User: The target is a cold shock protein from Desulfobacterales.

Target sequence: MSNGIVKWFSESKGFGFIEHAGGGKDVFVHHSGINASGFKVLNEGDHVSFDIEDGPKGPSAANVTVI

Starting minibinder: SLKKLKKELIRLLKIVLRRRGLDYDDILDAFENYGFEDELFMDFVRFLIRKLEKKGSFEGARRVRRMLREFEREFRRENQ

Predicted starting complex, target first:
């Protein structure tokens, strides 16, 4: 489990990027990976916990929860 | 072409953002290398313009806005 801050998120397109607290490459997040009932959106500056998965486009976030 | 204008705009963005200590290179590289919609790219550029203005980079923001207008004009032409 990793922690980070939402760097940018497009509500209209349902994806964005998280800046990993430990540094390194920004982590892609698709809205389907957001662990929330109702609207699956994130806001710039949100503090999140997440799991990192390997994807064909690099690291991707799963089980993203606003904390 | 939109591809050429996108490359030029990304180059300018990296320069002006770095001067203000902002690093969006990974996201900009994703827009350059993956098939995201051009309207989404334009929205992201508008977000970056606001970041530049918040950091006091008004000249940088103006340069980016000028290139964004050129990109928008080309986008409309290619989608008509």
């Amino acid at each position: 489990m990793s922690n980070g801050i939402v760097k940018w998120f497009s509500e209209s397109k349902g994806f964005g990027f998280i800046e990993h607290a430990g540094g390194g490459k920004d982590v892609f997040v698709h809205h389907s990976g957001i662990n929330a009932s109702g609207f699956k959106v994130l806001n710039e500056g949100d503090h999140v916990s997440f799991d990192i998965e390997d994807g064909p486009k690099g690291p991707s976030a799963a089980n993203v929860t606003v904390i | 072409s939109l591809k050429k204008l996108k490359k030029e705009l990304i180059r300018l963005l990296k320069i002006v953002l770095r001067r203000r200590g902002l690093d969006y290179d990974d996201i900009l590289d994703a827009f350059e290398n993956y098939g995201f919609e051009d309207e989404l790219f334009m929205d992201f550029v508008r977000f970056l313009i606001r970041k530049l203005e918040k950091k006091g980079s008004f000249e940088g923001a103006r340069r980016v806005r000028r290139m964004l207008r050129e990109f928008e004009r080309e986008f409309r032409r290619e989608n008509q």

All structures and binding changes come from a prediction model's assessment of each variant, not from measurement. What does the binder mutation D26L do?

Advisor: The predicted effect is negative, so the start remains the baseline. Binder Asp26 lies against target Lys25 and Asp26, hydrogen bonding to the latter's backbone. Leucine yields no reliable pose, suggesting that this bond matters more than relieving repulsion between the aspartates.

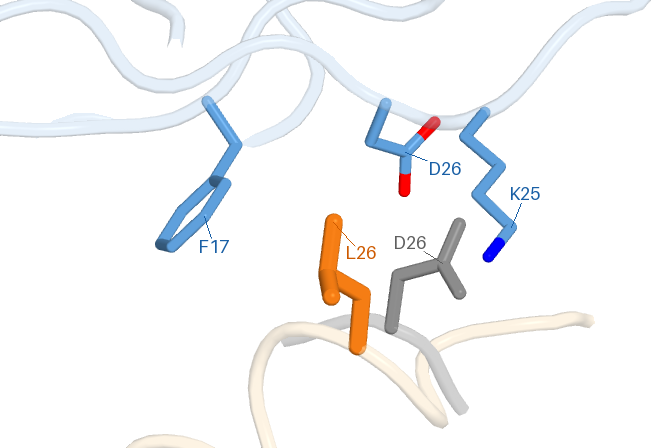
D26L beside target Phe17, Lys25 and Asp26, with the old side chain gray, the new one orange and target residues blue. Dashes in these pictures mark polar contacts in a single prediction; the description keeps to bonds found in a majority of the models.

User: What about I27V with F31Y?

Advisor: The pair is expected to hurt. Binder Ile27 rests on target Lys7, Trp8 and Phe17, and binder Phe31 on that same tryptophan. The variant cannot be placed confidently; either a shorter side chain or an added hydroxyl might disturb this hydrophobic packing.

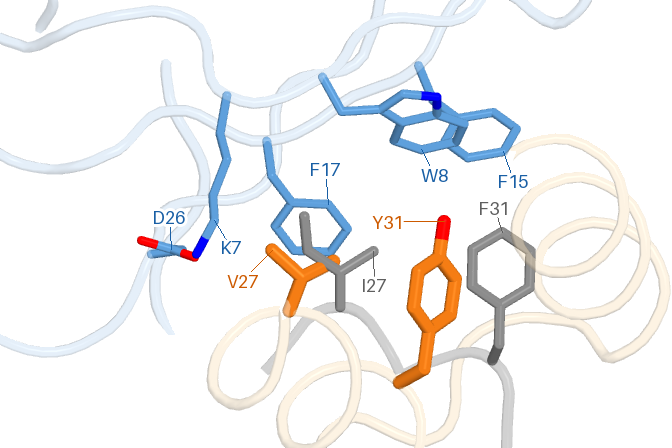
I27V and F31Y near target Lys7, Trp8, Phe15 and Phe17.

User: And L40Y with D43E?

Advisor: This step is predicted to strengthen binding and becomes the baseline. In the binder's third helix, Tyr40 keeps leucine's contacts with target Lys13 and Phe15 but leaves Trp8. Glu43 hydrogen bonds to target Ser10 and Ser12, where the shorter aspartate had no steady partner. Binder Ala30, Phe31 and Phe36 gain packing against target phenylalanines, while binder Ile27 loses target Trp8. Neither mutation can be credited alone.

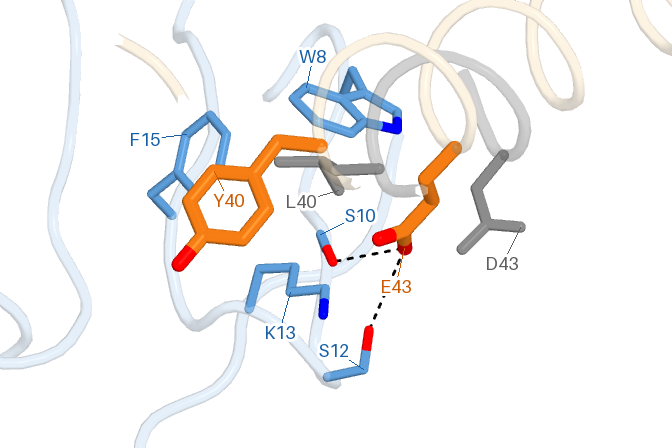
L40Y and D43E with target Trp8, Ser10, Ser12, Lys13 and Phe15.

User: How do Y24E, F31E and Y40D fare?

Advisor: The calculation strongly disfavors them. Three binder rings that cover target Lys7, Trp8, Lys13 and Phe15 become acids, and no dependable pose emerges. Burying charge against the aromatic patch is probably costly.

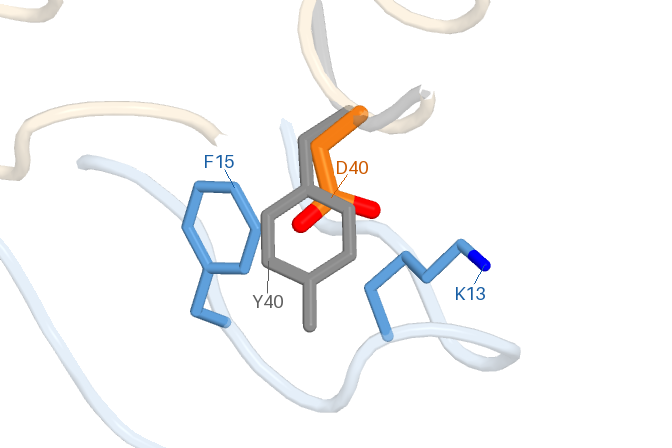
Y40D overlaid on the earlier pose, with target Lys13 and Phe15.

User: What does D23K do?

Advisor: The predicted effect is neutral, and the baseline stays. This binder loop residue hydrogen bonds to target Lys7 through its backbone before and after, which may explain why it tolerates charge reversal.

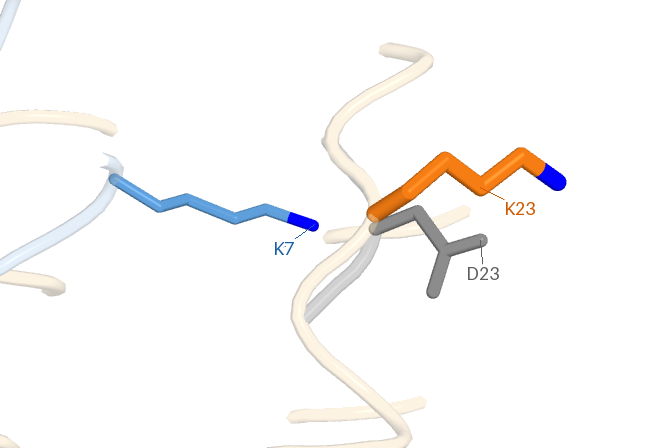
D23K beside target Lys7.

User: What about F36W with E43D?

Advisor: The variant is inferior by the score. Binder Phe36 sits against target Phe15, Phe28 and Lys57, while binder Glu43 reaches the two serines. Extra bulk or shorter reach could be responsible, but the new pose is too uncertain to tell.

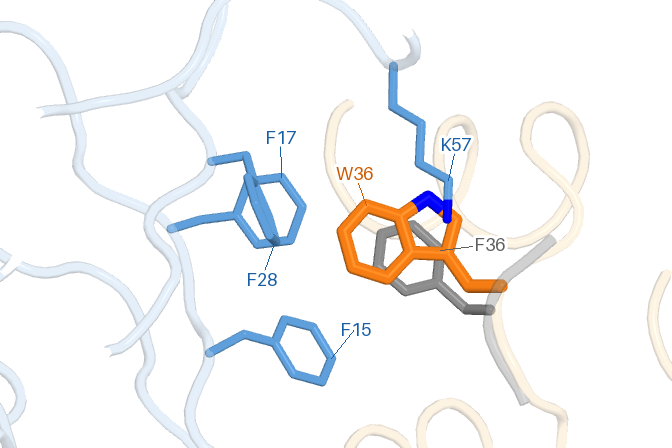
F36W among target Phe15, Phe17, Phe28 and Lys57.

User: And F44H?

Advisor: It is predicted to weaken binding greatly. Phe44, in the binder's third helix, leans on target Trp8, and histidine leaves no trustworthy pose. A smaller, more polar ring probably suits the tryptophan poorly.

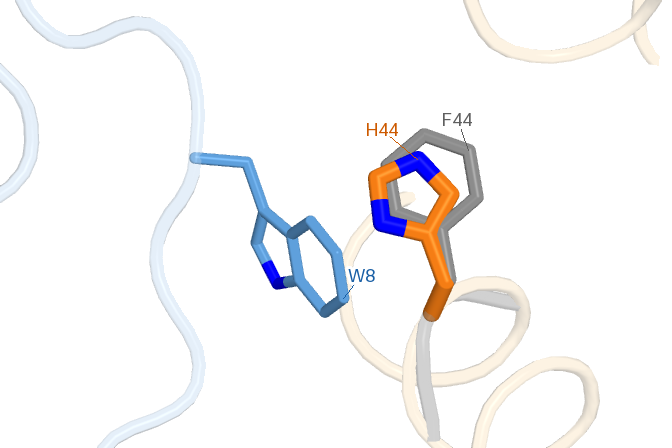
F44H overlaid on the earlier pose, beside target Trp8.

User: How about Y24T with F44Y?

Advisor: The predicted effect is strongly negative. The binder loses the ring lying along target Lys7 and adds a hydroxyl to the one meeting target Trp8. With the new placement unresolved, either could be at fault.

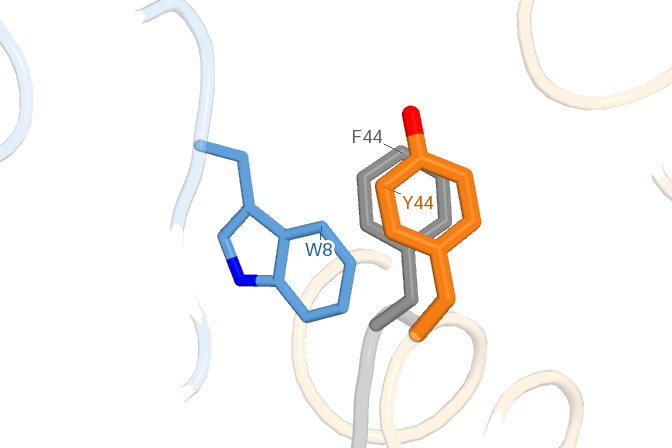
F44Y beside target Trp8.

User: What happens with D23K, G35H and E39D?

Advisor: The calculation favors them, and all three enter the baseline. Binder Lys23 keeps the backbone bond to target Lys7. His35 adds a backbone hydrogen bond to target Lys57, where glycine had no lasting contact, and Asp39 forms a salt bridge with target Lys13, which glutamate only grazed. Elsewhere, binder Ile27 and Tyr34 gain packing, and binder Phe31 leaves target Trp8. Since D23K alone was neutral, the benefit probably involves the other mutations.

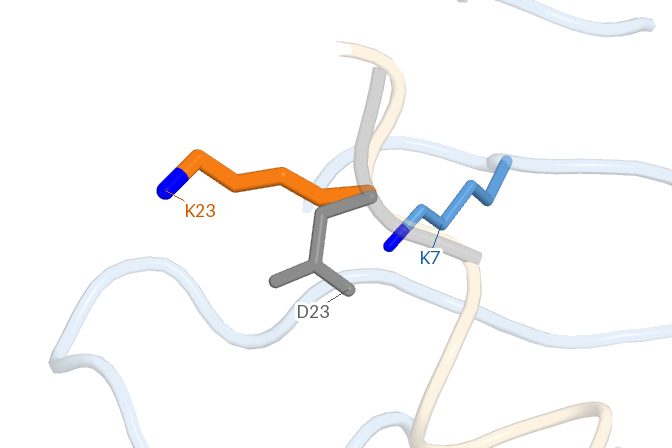
D23K next to target Lys7.

User: And Y24K with E43Q?

Advisor: They are expected to hurt badly. Lysine replaces the binder's ring beside target Lys7, inviting repulsion, and glutamine removes the charge facing the target serines. Both explanations are tentative without a credible pose.

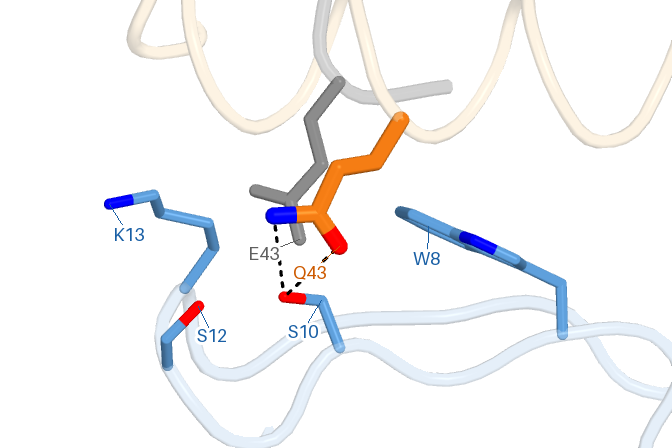
E43Q with target Trp8, Ser10, Ser12 and Lys13.

User: What does F36L do?

Advisor: It is far inferior by the score. Leucine loses phenylalanine's packing against target Phe15 and Phe28 and merely brushes Lys57. Binder Tyr34 and His35 also lose contacts, suggesting that the ring anchors this whole loop.

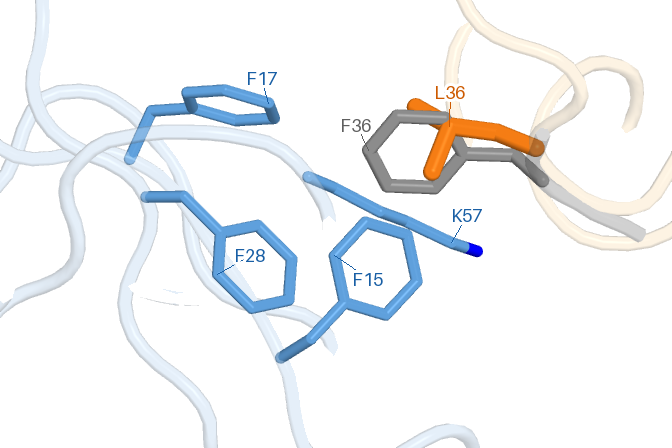
F36L among target Phe15, Phe17, Phe28 and Lys57.

User: How do K23R, I27H and F36Y fare?

Advisor: Together they are predicted to weaken binding sharply. Binder Arg23 loses the backbone bond to target Lys7, and His27 keeps isoleucine's partners with a more polar side chain. Binder Tyr36 leaves target Phe15 and hydrogen bonds to the backbone of target Pro59. The new loop contacts apparently fail to offset the losses.

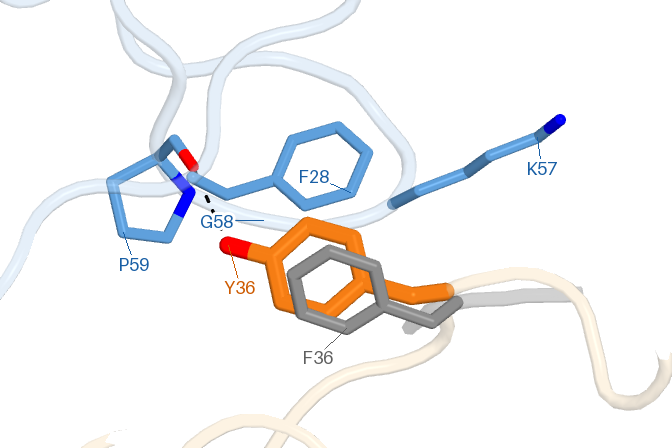
F36Y with target Phe28, Lys57, Gly58 and Pro59, the old binder overlaid on the new pose.

User: And F36W by itself?

Advisor: It is heavily disfavored by the calculation. Tryptophan retains target Phe28 and Lys57 but loses Phe15, as leucine and tyrosine do. Phenylalanine's particular shape seems to matter here.

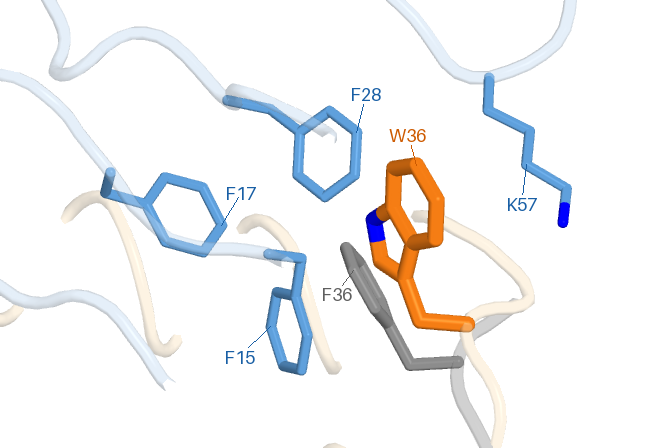
F36W near target Phe15, Phe17, Phe28 and Lys57.

User: What about F31W, E43P and K51F?

Advisor: The predicted effect is very negative. These mutations enlarge the ring on target Phe15, remove the serine hydrogen bonds and eliminate binder Lys51's salt bridge to target Glu44. Proline may also distort the third helix, though no reliable pose shows this.

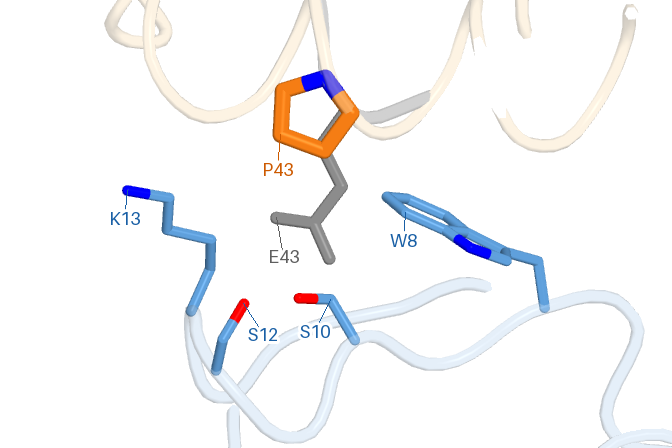
E43P overlaid on the earlier pose, with target Trp8, Ser10, Ser12 and Lys13.

User: And Y24F, D26N and Y40V?

Advisor: The variant is about level by the score and is not carried forward. Binder Phe24 still covers target Lys7. Asn26 sheds the repulsion with target Asp26, but also the backbone bond and the contact with target Lys25. Val40 keeps target Lys13 and Phe15 and adds Trp8. Gains and losses may cancel.

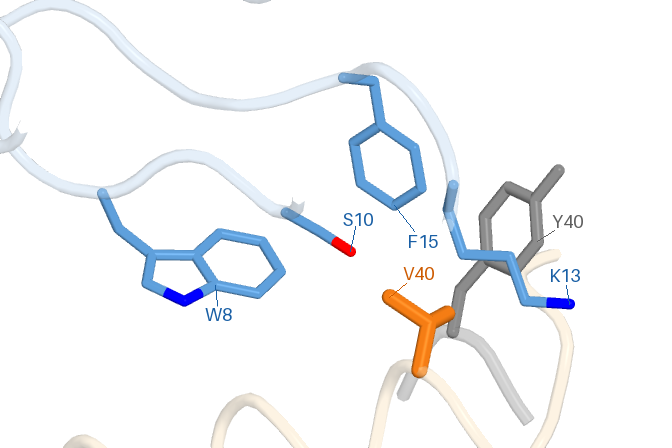
Y40V with target Trp8, Ser10, Lys13 and Phe15.

User: What do K23E, E43H and F47Y do?

Advisor: They are expected to hurt. Binder Glu23 preserves the backbone bond. His43 meets target Trp8 and Lys13 and bonds to Ser10, but misses Ser12, while binder Tyr47 keeps target Trp8 and loses Glu44. Either loss could contribute.

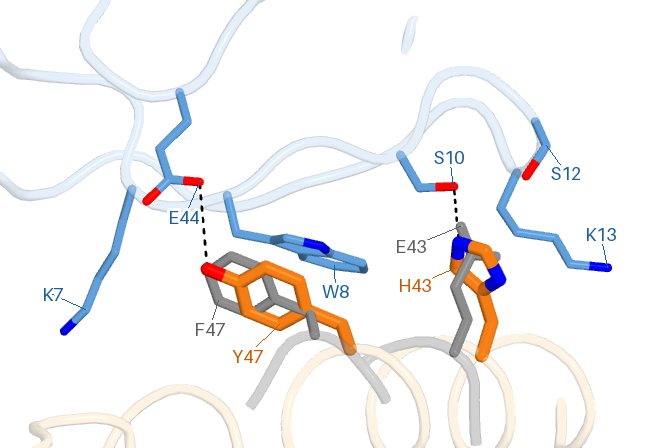
E43H and F47Y near target Trp8, Ser10, Ser12, Lys13 and Glu44.

User: How about F31M, E43K and F44Y?

Advisor: The calculation disfavors this step by a wide margin. It removes a ring from target Phe15, reverses the charge facing the serines and again adds a hydroxyl near target Trp8. The pose is uncertain, and the effects cannot be separated.

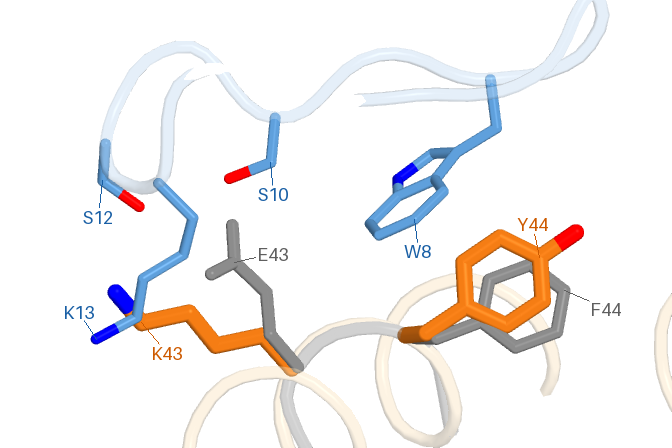
E43K and F44Y overlaid on the earlier pose, with target Trp8, Ser10, Ser12 and Lys13.

User: What does Y34F do?

Advisor: It is predicted to strengthen binding greatly and joins the baseline. Either ring in this binder loop rests on target Lys57 and Gly58, so its own contacts do not explain the gain. Losing the hydroxyl may let the interface settle differently: binder Phe31 gains target Phe17, while target Lys57 gains a salt bridge with binder Glu37 and packing from binder Tyr40.

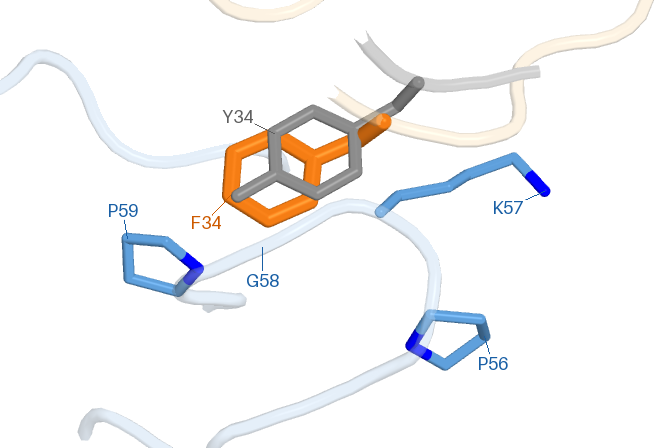
Y34F beside target Pro56, Lys57, Gly58 and Pro59.

User: Which design is best overall?

Advisor: The one carrying D23K, Y34F, G35H, E39D, L40Y and D43E. It is far superior to the start by the score, with a confidently predicted interface.

Final sequence: SLKKLKKELIRLLKIVLRRRGLKYDDILDAFENFHFEDDYFMEFVRFLIRKLEKKGSFEGARRVRRMLREFEREFRRENQ

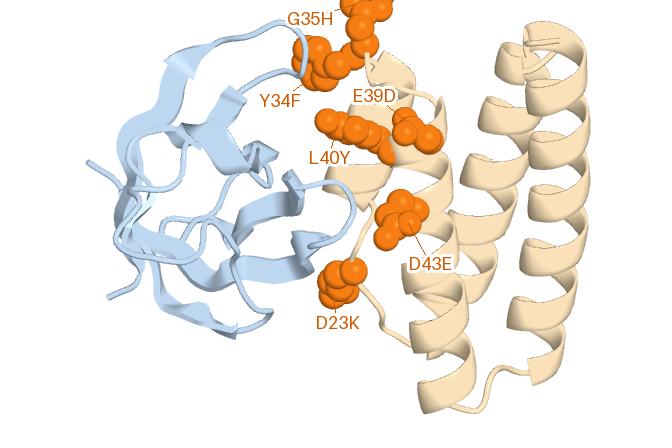
The final complex, with the target pale blue, the binder pale orange and side chains that differ from the start as orange spheres.

User: What does this target want from a binder?

Advisor: The predictions favor hydrophobic cover for target Trp8, Phe15, Phe17 and Phe28, supplied by binder Ile27, Ala30, Phe31, Phe36, Tyr40, Phe44 and Phe47. Single mutations give the clearest support for phenylalanine at binder positions 36 and 44, and at 34 against the target's Lys57 loop. Position 40 appears to accept several largely hydrophobic side chains.

Around that core, they favor polar partners: binder Asp26 for the target backbone, Glu43 for the serines, Asp39 and Glu37 for target Lys13 and Lys57, and Lys51 for target Glu44. Binder positions 23 and 35 contribute backbone hydrogen bonds, and a ring at 24 covers target Lys7. Much of this evidence comes from combined mutations and is less certain.

The calculations argue against leucine at binder position 26, leucine or tryptophan at 36, histidine at 44, and swapping several interface rings for acids.